# Nanobody swaps against a Salarchaeum blue copper domain

The starting design was a 124-residue nanobody directed at a blue (type 1) copper domain-containing protein from Salarchaeum. All structures and binding outcomes here were computed, and none was measured experimentally. Numbering is sequential along each chain, without an antibody scheme.

Target: MDRRQFLRTAGVGSVAALAGCAGGTNVTVTSLPPETVLVKVAPDGGYKFSPDTLTIEAGTTVIWKWFDGGHNVVPDGIPAESDWKGHEEWEGPGFEHQHTFTVPGDYHYICVPHENLGMVGDITVVEE

Starting nanobody: QVKLEESGGGSVQTGGSLRLTCAASGRTISDYYMGWFRQAPGKEREFVSGIGRSGTTSGYADSVKGRFTISRDNAKNTVDLQMNSLKPEDTAIYYCAAMRIRYRGNGHDYEEYWGQGTQVTVSS

Co-folded model of the target and the binder:
């Protein structure tokens, strides 16, 4: 389910993970790295993470990609054993933060400036 | 409380340069993430650039990358935005902002301070 919610790239110049060189223009990238899920930060300038709710298996890497600036990704209720720090700084479009989730449990995170506007996310990590 | 005051705005022709300065008072900005935002007529306020507490990390909106440079001087309690190769679409009111997160028990406090803005006008 989670992998099928990834933005998939077909045909031309889209953002996609390929091993090696950045800047591969017109490369058709129809696949994502194994066990990887994309979360968009502020798509269309909205105060939201998209998707804002995920269930993933332990070992899954989540990539947050910024589509607008002035947002962050801050853990706010995560398993005690998790080493996830999030990313507190304000970033601009195109920035990416990633974390590979290995500790099962429930993870709540927020965009601190916009928490009261509902810019929050939840990840459930299940055993593989 | 942090008080922020922007200066350095004004009118320039396309291709010109301006340097904005945000002077902070009331508290040192060394613990704050600092940023510049702008609002053009009829548009929502948008992110321009941000800079981390140490000054070694910085981010930019795509529309200004390569033309604008943010810097901070914690000793002078200032943040600057050097704006080069200005275009008419850079016309806006520019705001300095400071942000800090303080964690408490099972919650957090978010501190956010804004300047009153300085007008930048770029004529063709």
């Amino acid at each position: 389910m989670d992998r099928r919610q990834f933005l998939r790239t077909a045909g031309v110049g889209s953002v996609a993970a390929l091993a090696g060189c950045a800047g591969g223009t017109n490369v058709t990238v129809t696949s994502l790295p194994p066990e990887t899920v994309l979360v968009k930060v502020a798509p269309d300038g909205g105060y939201k993470f998209s998707p804002d709710t995920l269930t993933i298996e332990a070992g899954t890497t989540v990539i947050w990609k910024w589509f607008d600036g002035g947002h962050n990704v801050v853990p706010d209720g995560i398993p005690a054993e998790s080493d996830w720090k999030g990313h507190e700084e304000w970033e601009g479009p195109g920035f990416e933060h990633q974390h590979t989730f290995t500790v099962p449990g429930d993870y709540h995170y927020i965009c601190v400036p916009h928490e009261n506007l509902g810019m929050v996310g939840d990840i459930t990590v299940v055993e593989e | 409380q942090v008080k922020l005051e922007e200066s350095g705005g004004g009118s320039v022709q396309t291709g010109g340069s301006l340097r904005l300065t945000c002077a902070a008072s009331g508290r040192t900005i060394s613990d704050y993430y600092m940023g510049w935002f702008r609002q053009a007529p009829g548009k929502e306020r948008e992110f321009v650039s941000g800079i981390g507490r140490s000054g070694t990390t910085s981010g930019y909106a795509d529309s200004v990358k390569g033309r604008f440079t943010i810097s901070r001087d914690n000793a002078k309690n200032t943040v600057d935005l050097q704006m080069n190769s200005l275009k008419p679409e850079d016309t806006a009111i520019y705001y300095c902002a400071a942000m800090r997160i303080r964690y408490r028990g099972n919650g957090h406090d978010y501190e956010e301070y804004w300047g009153q803005g300085t007008q930048v006008t770029v004529s063709s």

Nanobody framework residues F37 and F47 lay against target loops around G70 and W90, while Y33 and T57 hydrogen-bonded to target E88 and E89, respectively. CDR3 covered target V74, W90, V112 and P113.

Every swap below is in the nanobody. Each design was compared with the parent sequence, meaning the best one up to that point.

## R53S

R53 in CDR2 only grazed target E88. With serine there, predicted affinity decreased. The model could not place this variant reliably, but losing a positive charge near an acidic loop may have hurt.

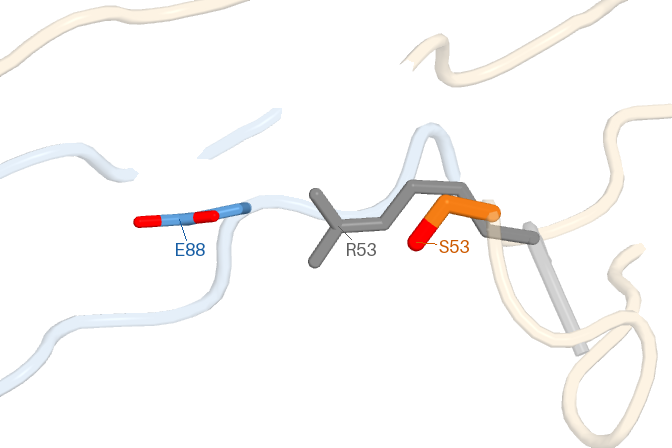
R53S near target E88, with the old side chain gray, the new one orange and the target blue. In every panel, a dashed line is a polar contact in that particular model; the discussion ignores those that don't recur across predictions.

## G35D/I101K/Y110R

G35 sat at the edge of target W90, I101 rested on target V112, and Y110 covered target V112 and P113. Predicted affinity went down. No dependable pose emerged; putting charges against these nonpolar surfaces was a plausible cause.

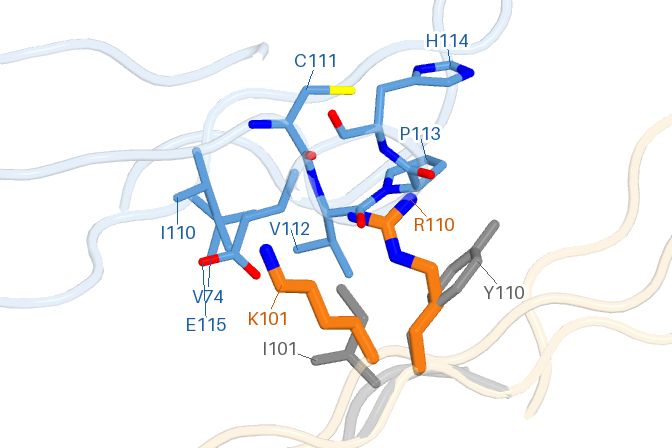
I101K and Y110R overlaid on the parent's pose, near target V74, V112 and P113.

## M99F/Y103T/H108M

M99 leaned on target W90, Y103 met target V74 and hydrogen-bonded to E88, and H108 skimmed target D76, I110, V112 and E115. The combination lowered predicted affinity. Its binding geometry was uncertain, so no single swap could be blamed.

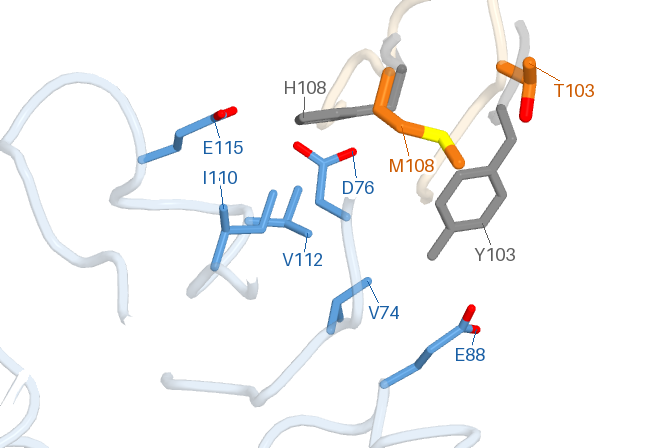
H108M and Y103T overlaid on the parent's pose, near target V74, D76 and E88.

## Y33H/M34V/G35M

In CDR1, Y33 lay along target E88 and E89, bonding to E88, while M34 and G35 brushed target W90. Predicted affinity fell. Without a trustworthy pose, crowding of the tryptophan by methionine remained only a guess.

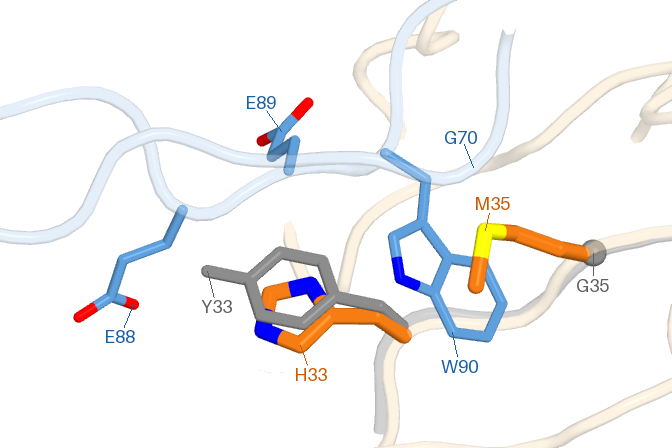
Y33H and G35M overlaid on the parent's pose, near target E88, E89 and W90.

## R53K

This swap kept the positive charge of R53, at the fringe of target E88. Predicted affinity was essentially unchanged, and the parent sequence stayed. Lysine grazed target E89 instead, consistent with charge mattering more than shape here.

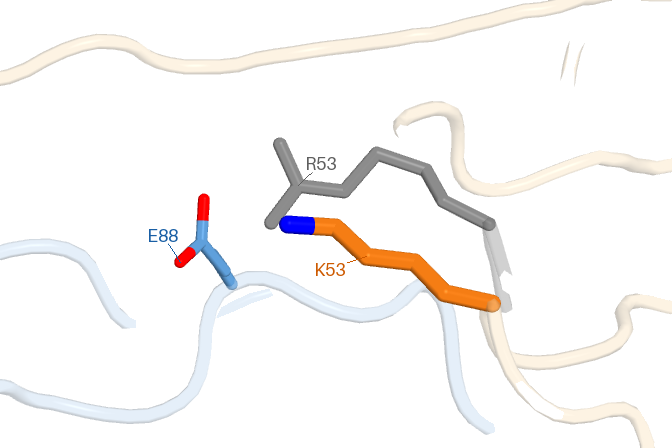
R53K beside target E88.

## G107R/H108V

In CDR3, G107 had no lasting target contact, and H108 only skimmed the surface around target D76 and I110. Predicted affinity increased sharply, and this design became the parent sequence.

R107 formed a salt bridge with target D76. V108 settled against target V74 and D76, hydrogen-bonding to D76 through its own backbone. Nearby, N106 bonded to the backbone of target G77 and I78, and Y103 traded its bond to target E88 for one to the P75 backbone. The pair apparently seated CDR3 along this stretch of the target, where a compact valine may have fitted better than histidine.

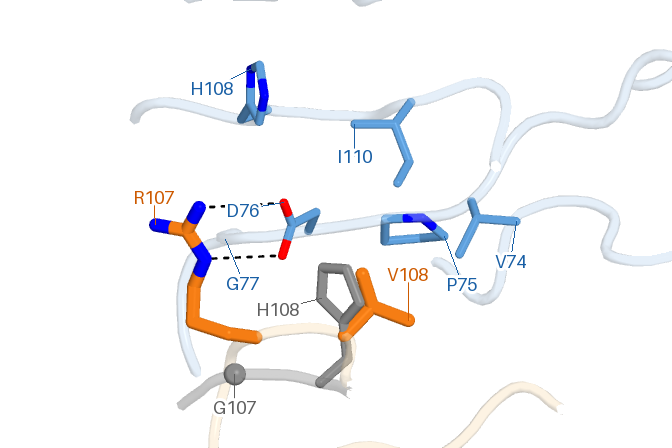
H108V and G107R near target V74, D76 and G77, with the old binder overlaid on the new pose.

## R53K on the G107R/H108V background

R53 had no persistent target contact in this parent sequence. This time lysine raised predicted affinity, and it was carried forward. K53 also made no lasting contact, although Y103 now rested on target P75. The contacts did not explain the gain, but the same swap evidently could fare differently in another background.

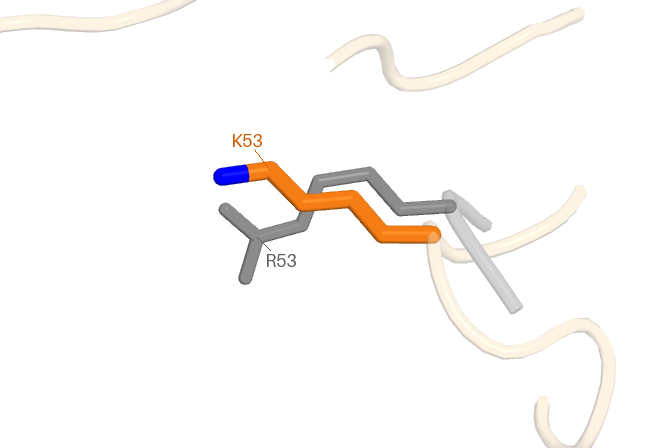
R53K, with no target residue close enough to draw.

## Y33L/M99R

Y33 still engaged target E88 and E89, and M99 lay against target W90 and V112. Predicted affinity dropped steeply. The variant had no credible pose; a long, charged arginine may have been hard to accommodate between those nonpolar side chains.

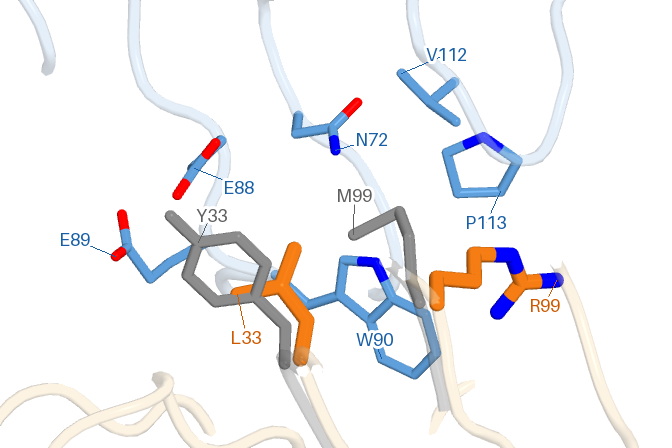
M99R and Y33L near target E88, W90 and V112.

## Y33I/M99Q/E112L

Y33 and M99 began with those same contacts, and nanobody E112 touched target P113. Predicted affinity increased, making this the new parent sequence.

I33 gave up the tyrosine's hydrogen bond but reached target W90 as well as E88 and E89. L112 also met target W90. Q99 kept methionine's contacts and added hydrogen bonds to target N72, W90 and the E88 backbone.

Elsewhere, K53 formed a salt bridge with target E88, and S58 met target E89 and bonded to the W90 backbone. T57 lost its bond to target E89, and I101 left target V112. Surrounding the tryptophan with nonpolar groups while satisfying nearby polar atoms probably helped, though the swaps shared the credit.

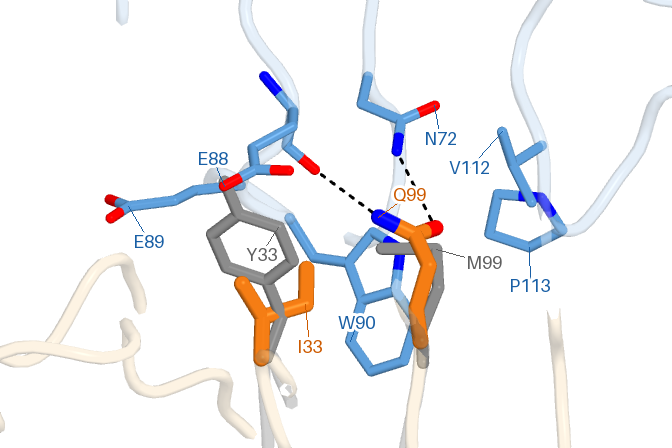
M99Q and Y33I near target N72, E88, E89 and W90.

## S58Q/Y103D

S58 touched target E89 and bonded to the W90 backbone, while Y103 rested on target P75 and bonded to its backbone. The result was a decrease in predicted affinity. Q58 merely brushed target E91, D103 made no stable contact, and N106 lost its bond to target I78. Glutamine was probably too long to replace serine, and aspartate too short to replace tyrosine.

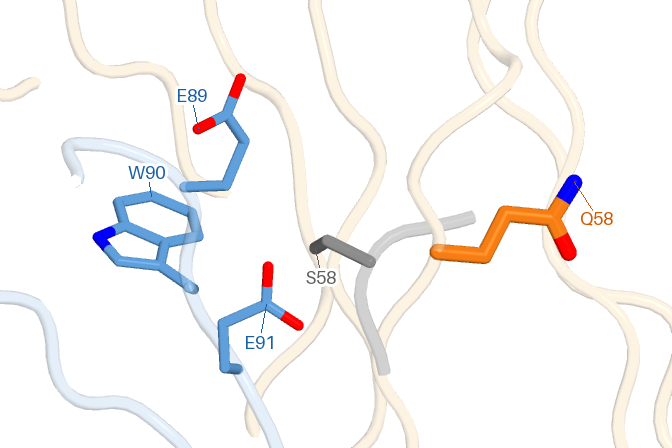
S58Q near target E89, W90 and E91.

## S58T/Q99V/N106G

S58 held the target W90 backbone, Q99 bonded to target N72, E88 and W90, and N106 held the backbone of target G77 and I78. Predicted affinity fell substantially. V99 kept only nonpolar contact with target W90, and T58 just grazed target E91. G106 still bonded to both backbone partners, so the hydrogen bonds lost at 58 and 99 were likelier causes.

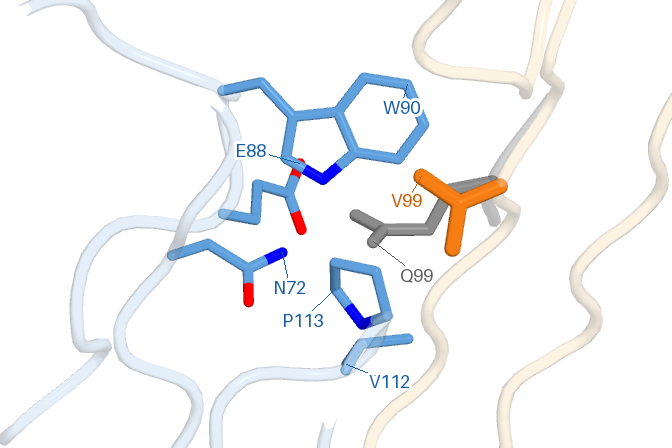
Q99V near target N72, E88 and W90.

## Q99W

Here Q99, with its bonds to target N72, E88 and W90, was changed alone. A large decrease in predicted affinity followed. Tryptophan contacted target E88, W90 and V112 but made none of those bonds. S58 also lost its hold, and F37 left target G70. The site seemed to favor a slim, neutral hydrogen-bonding group over extra bulk.

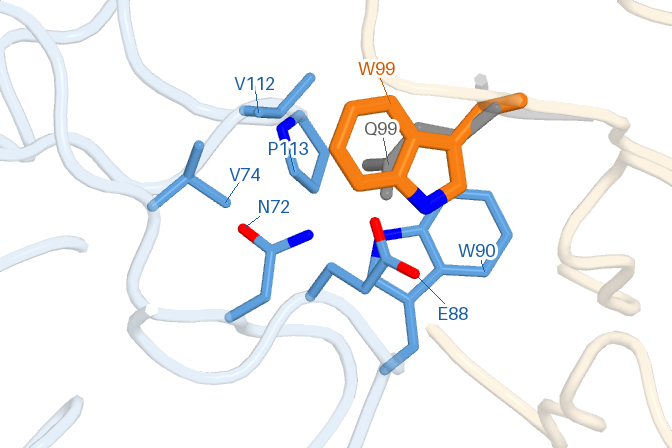
Q99W near target N72, E88, W90 and V112.

## I33Y/G52R

I33 lay across target E88, E89 and W90, and G52 in CDR2 grazed target E89. Predicted affinity declined. This happened even though R52 formed a salt bridge with target E89 and Y33 bonded to the W90 backbone. Y33 lacked isoleucine's contact with target E88, but the contacts did not clearly explain the decline.

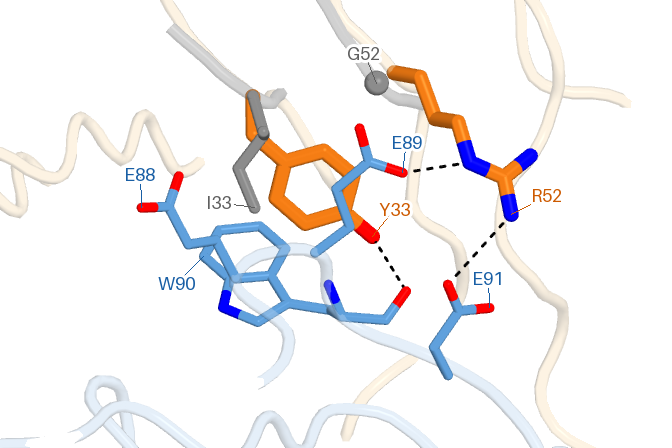
I33Y and G52R near target E88, E89 and W90.

## R107I

R107 lay against target D76 in a salt bridge. Predicted affinity held about level, and the parent sequence was retained. I107 only brushed target D76 and G77, so the bridge looked dispensable. That suggested V108 and the backbone bonds had contributed more to the earlier gain.

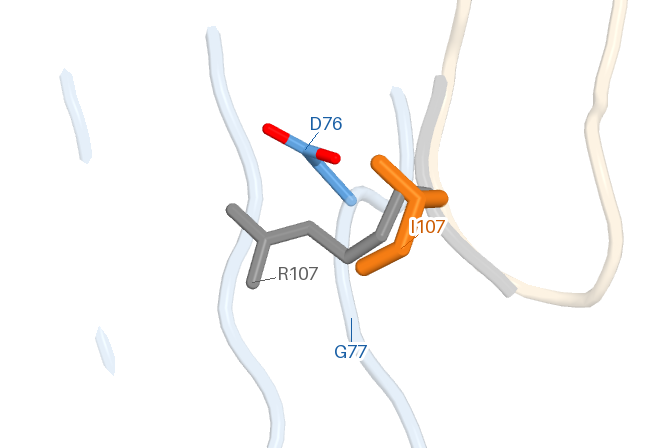
R107I near target D76 and G77.

## I101E/R107S

I101 sat against target V74 and E88, and R107 paired with target D76. Predicted affinity decreased markedly. E101 kept its neighbors but put a negative charge beside target E88. S107 hardly reached the target, and both S58 and Y103 lost their bonds to its backbone. Since R107 had been replaceable, repulsion at 101 was the likelier cause.

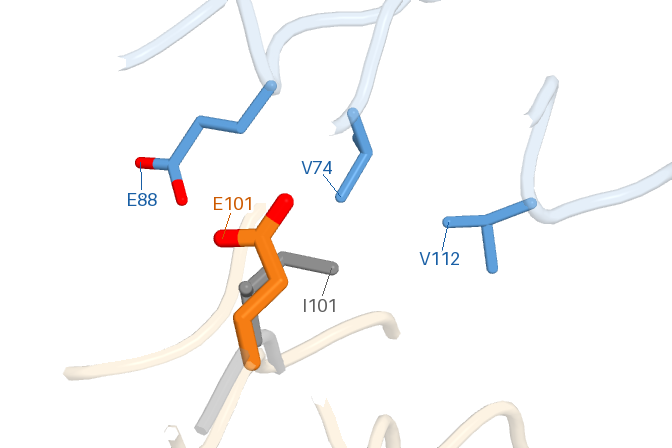
I101E near target V74, E88 and V112.

## G52S/G59V/Y103D

G52 skimmed target E89, G59 skimmed target W90 through G92, and Y103 held target P75. This design had lower predicted affinity. S52 stayed marginal, V59 met target E91, and R104 gained a salt bridge with target E88. Those additions apparently could not offset D103 losing contact and S58 releasing the target backbone.

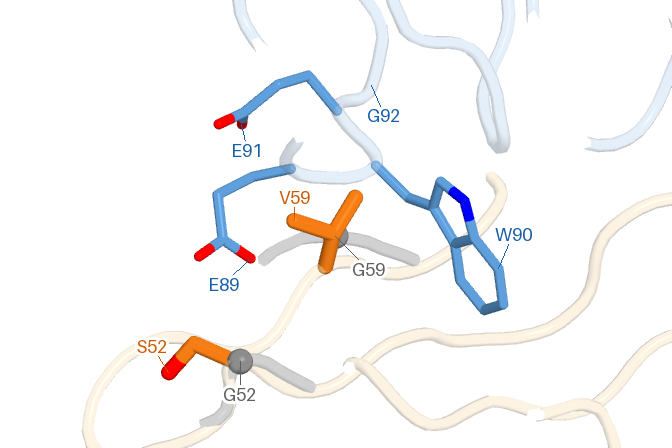
G59V and G52S near target E89, W90 and E91, with the old binder overlaid on the new pose.

## I33H/G52N/Y103L

I33 covered target E88 through W90, G52 bordered target E89, and Y103 engaged target P75. Predicted affinity took a large fall. H33 bonded to the target W90 backbone but left E88, N52 added little, and L103 had no lasting contact. Losing the tyrosine's grip probably contributed, though it was never tested alone.

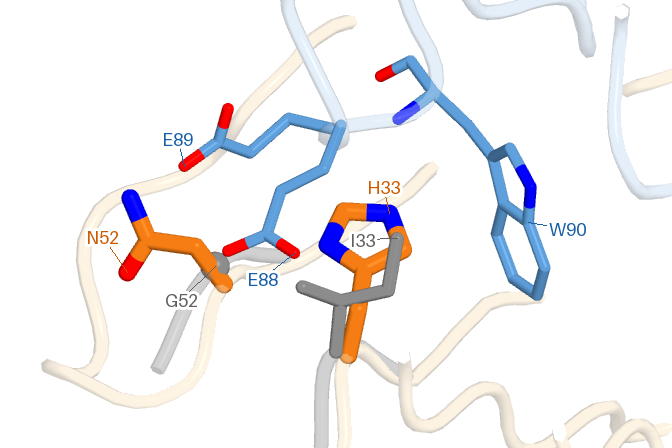
I33H and G52N near target E88, E89 and W90.

## The best design

The best design carried Y33I/R53K/M99Q/G107R/H108V/E112L. Its predicted affinity was far higher than the starting design's, and its interface was modelled with confidence.

Final nanobody: QVKLEESGGGSVQTGGSLRLTCAASGRTISDYIMGWFRQAPGKEREFVSGIGKSGTTSGYADSVKGRFTISRDNAKNTVDLQMNSLKPEDTAIYYCAAQRIRYRGNRVDYELYWGQGTQVTVSS

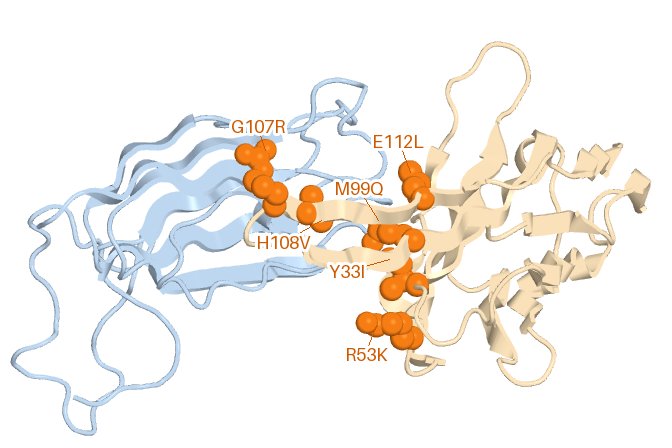
The final complex, with the target pale blue, the nanobody pale orange and the changed side chains as orange spheres.

## What this target wants

The predictions favored enclosing target W90 with nonpolar side chains, here nanobody I33, F37, F47, A97 and L112. Beside them, position 99 did best with glutamine, which reached target N72 and the E88 backbone, and a small serine at 58 bonded to the W90 backbone.

Along target V74 through I78, the models favored a compact hydrophobic residue at nanobody 108, tyrosine at 103, isoleucine at 101 and backbone hydrogen bonds from 106 and 108. Lysine suited 53, near target E88, while the charge at 107 appeared optional.

The predictions argued against bulk or loss of hydrogen bonding at 99, and against charged side chains at 101, especially an acid beside target E88. Replacing S58 or Y103 and enlarging G35 or G52 also fared poorly, though only in combinations. An added salt bridge did not guarantee higher predicted affinity.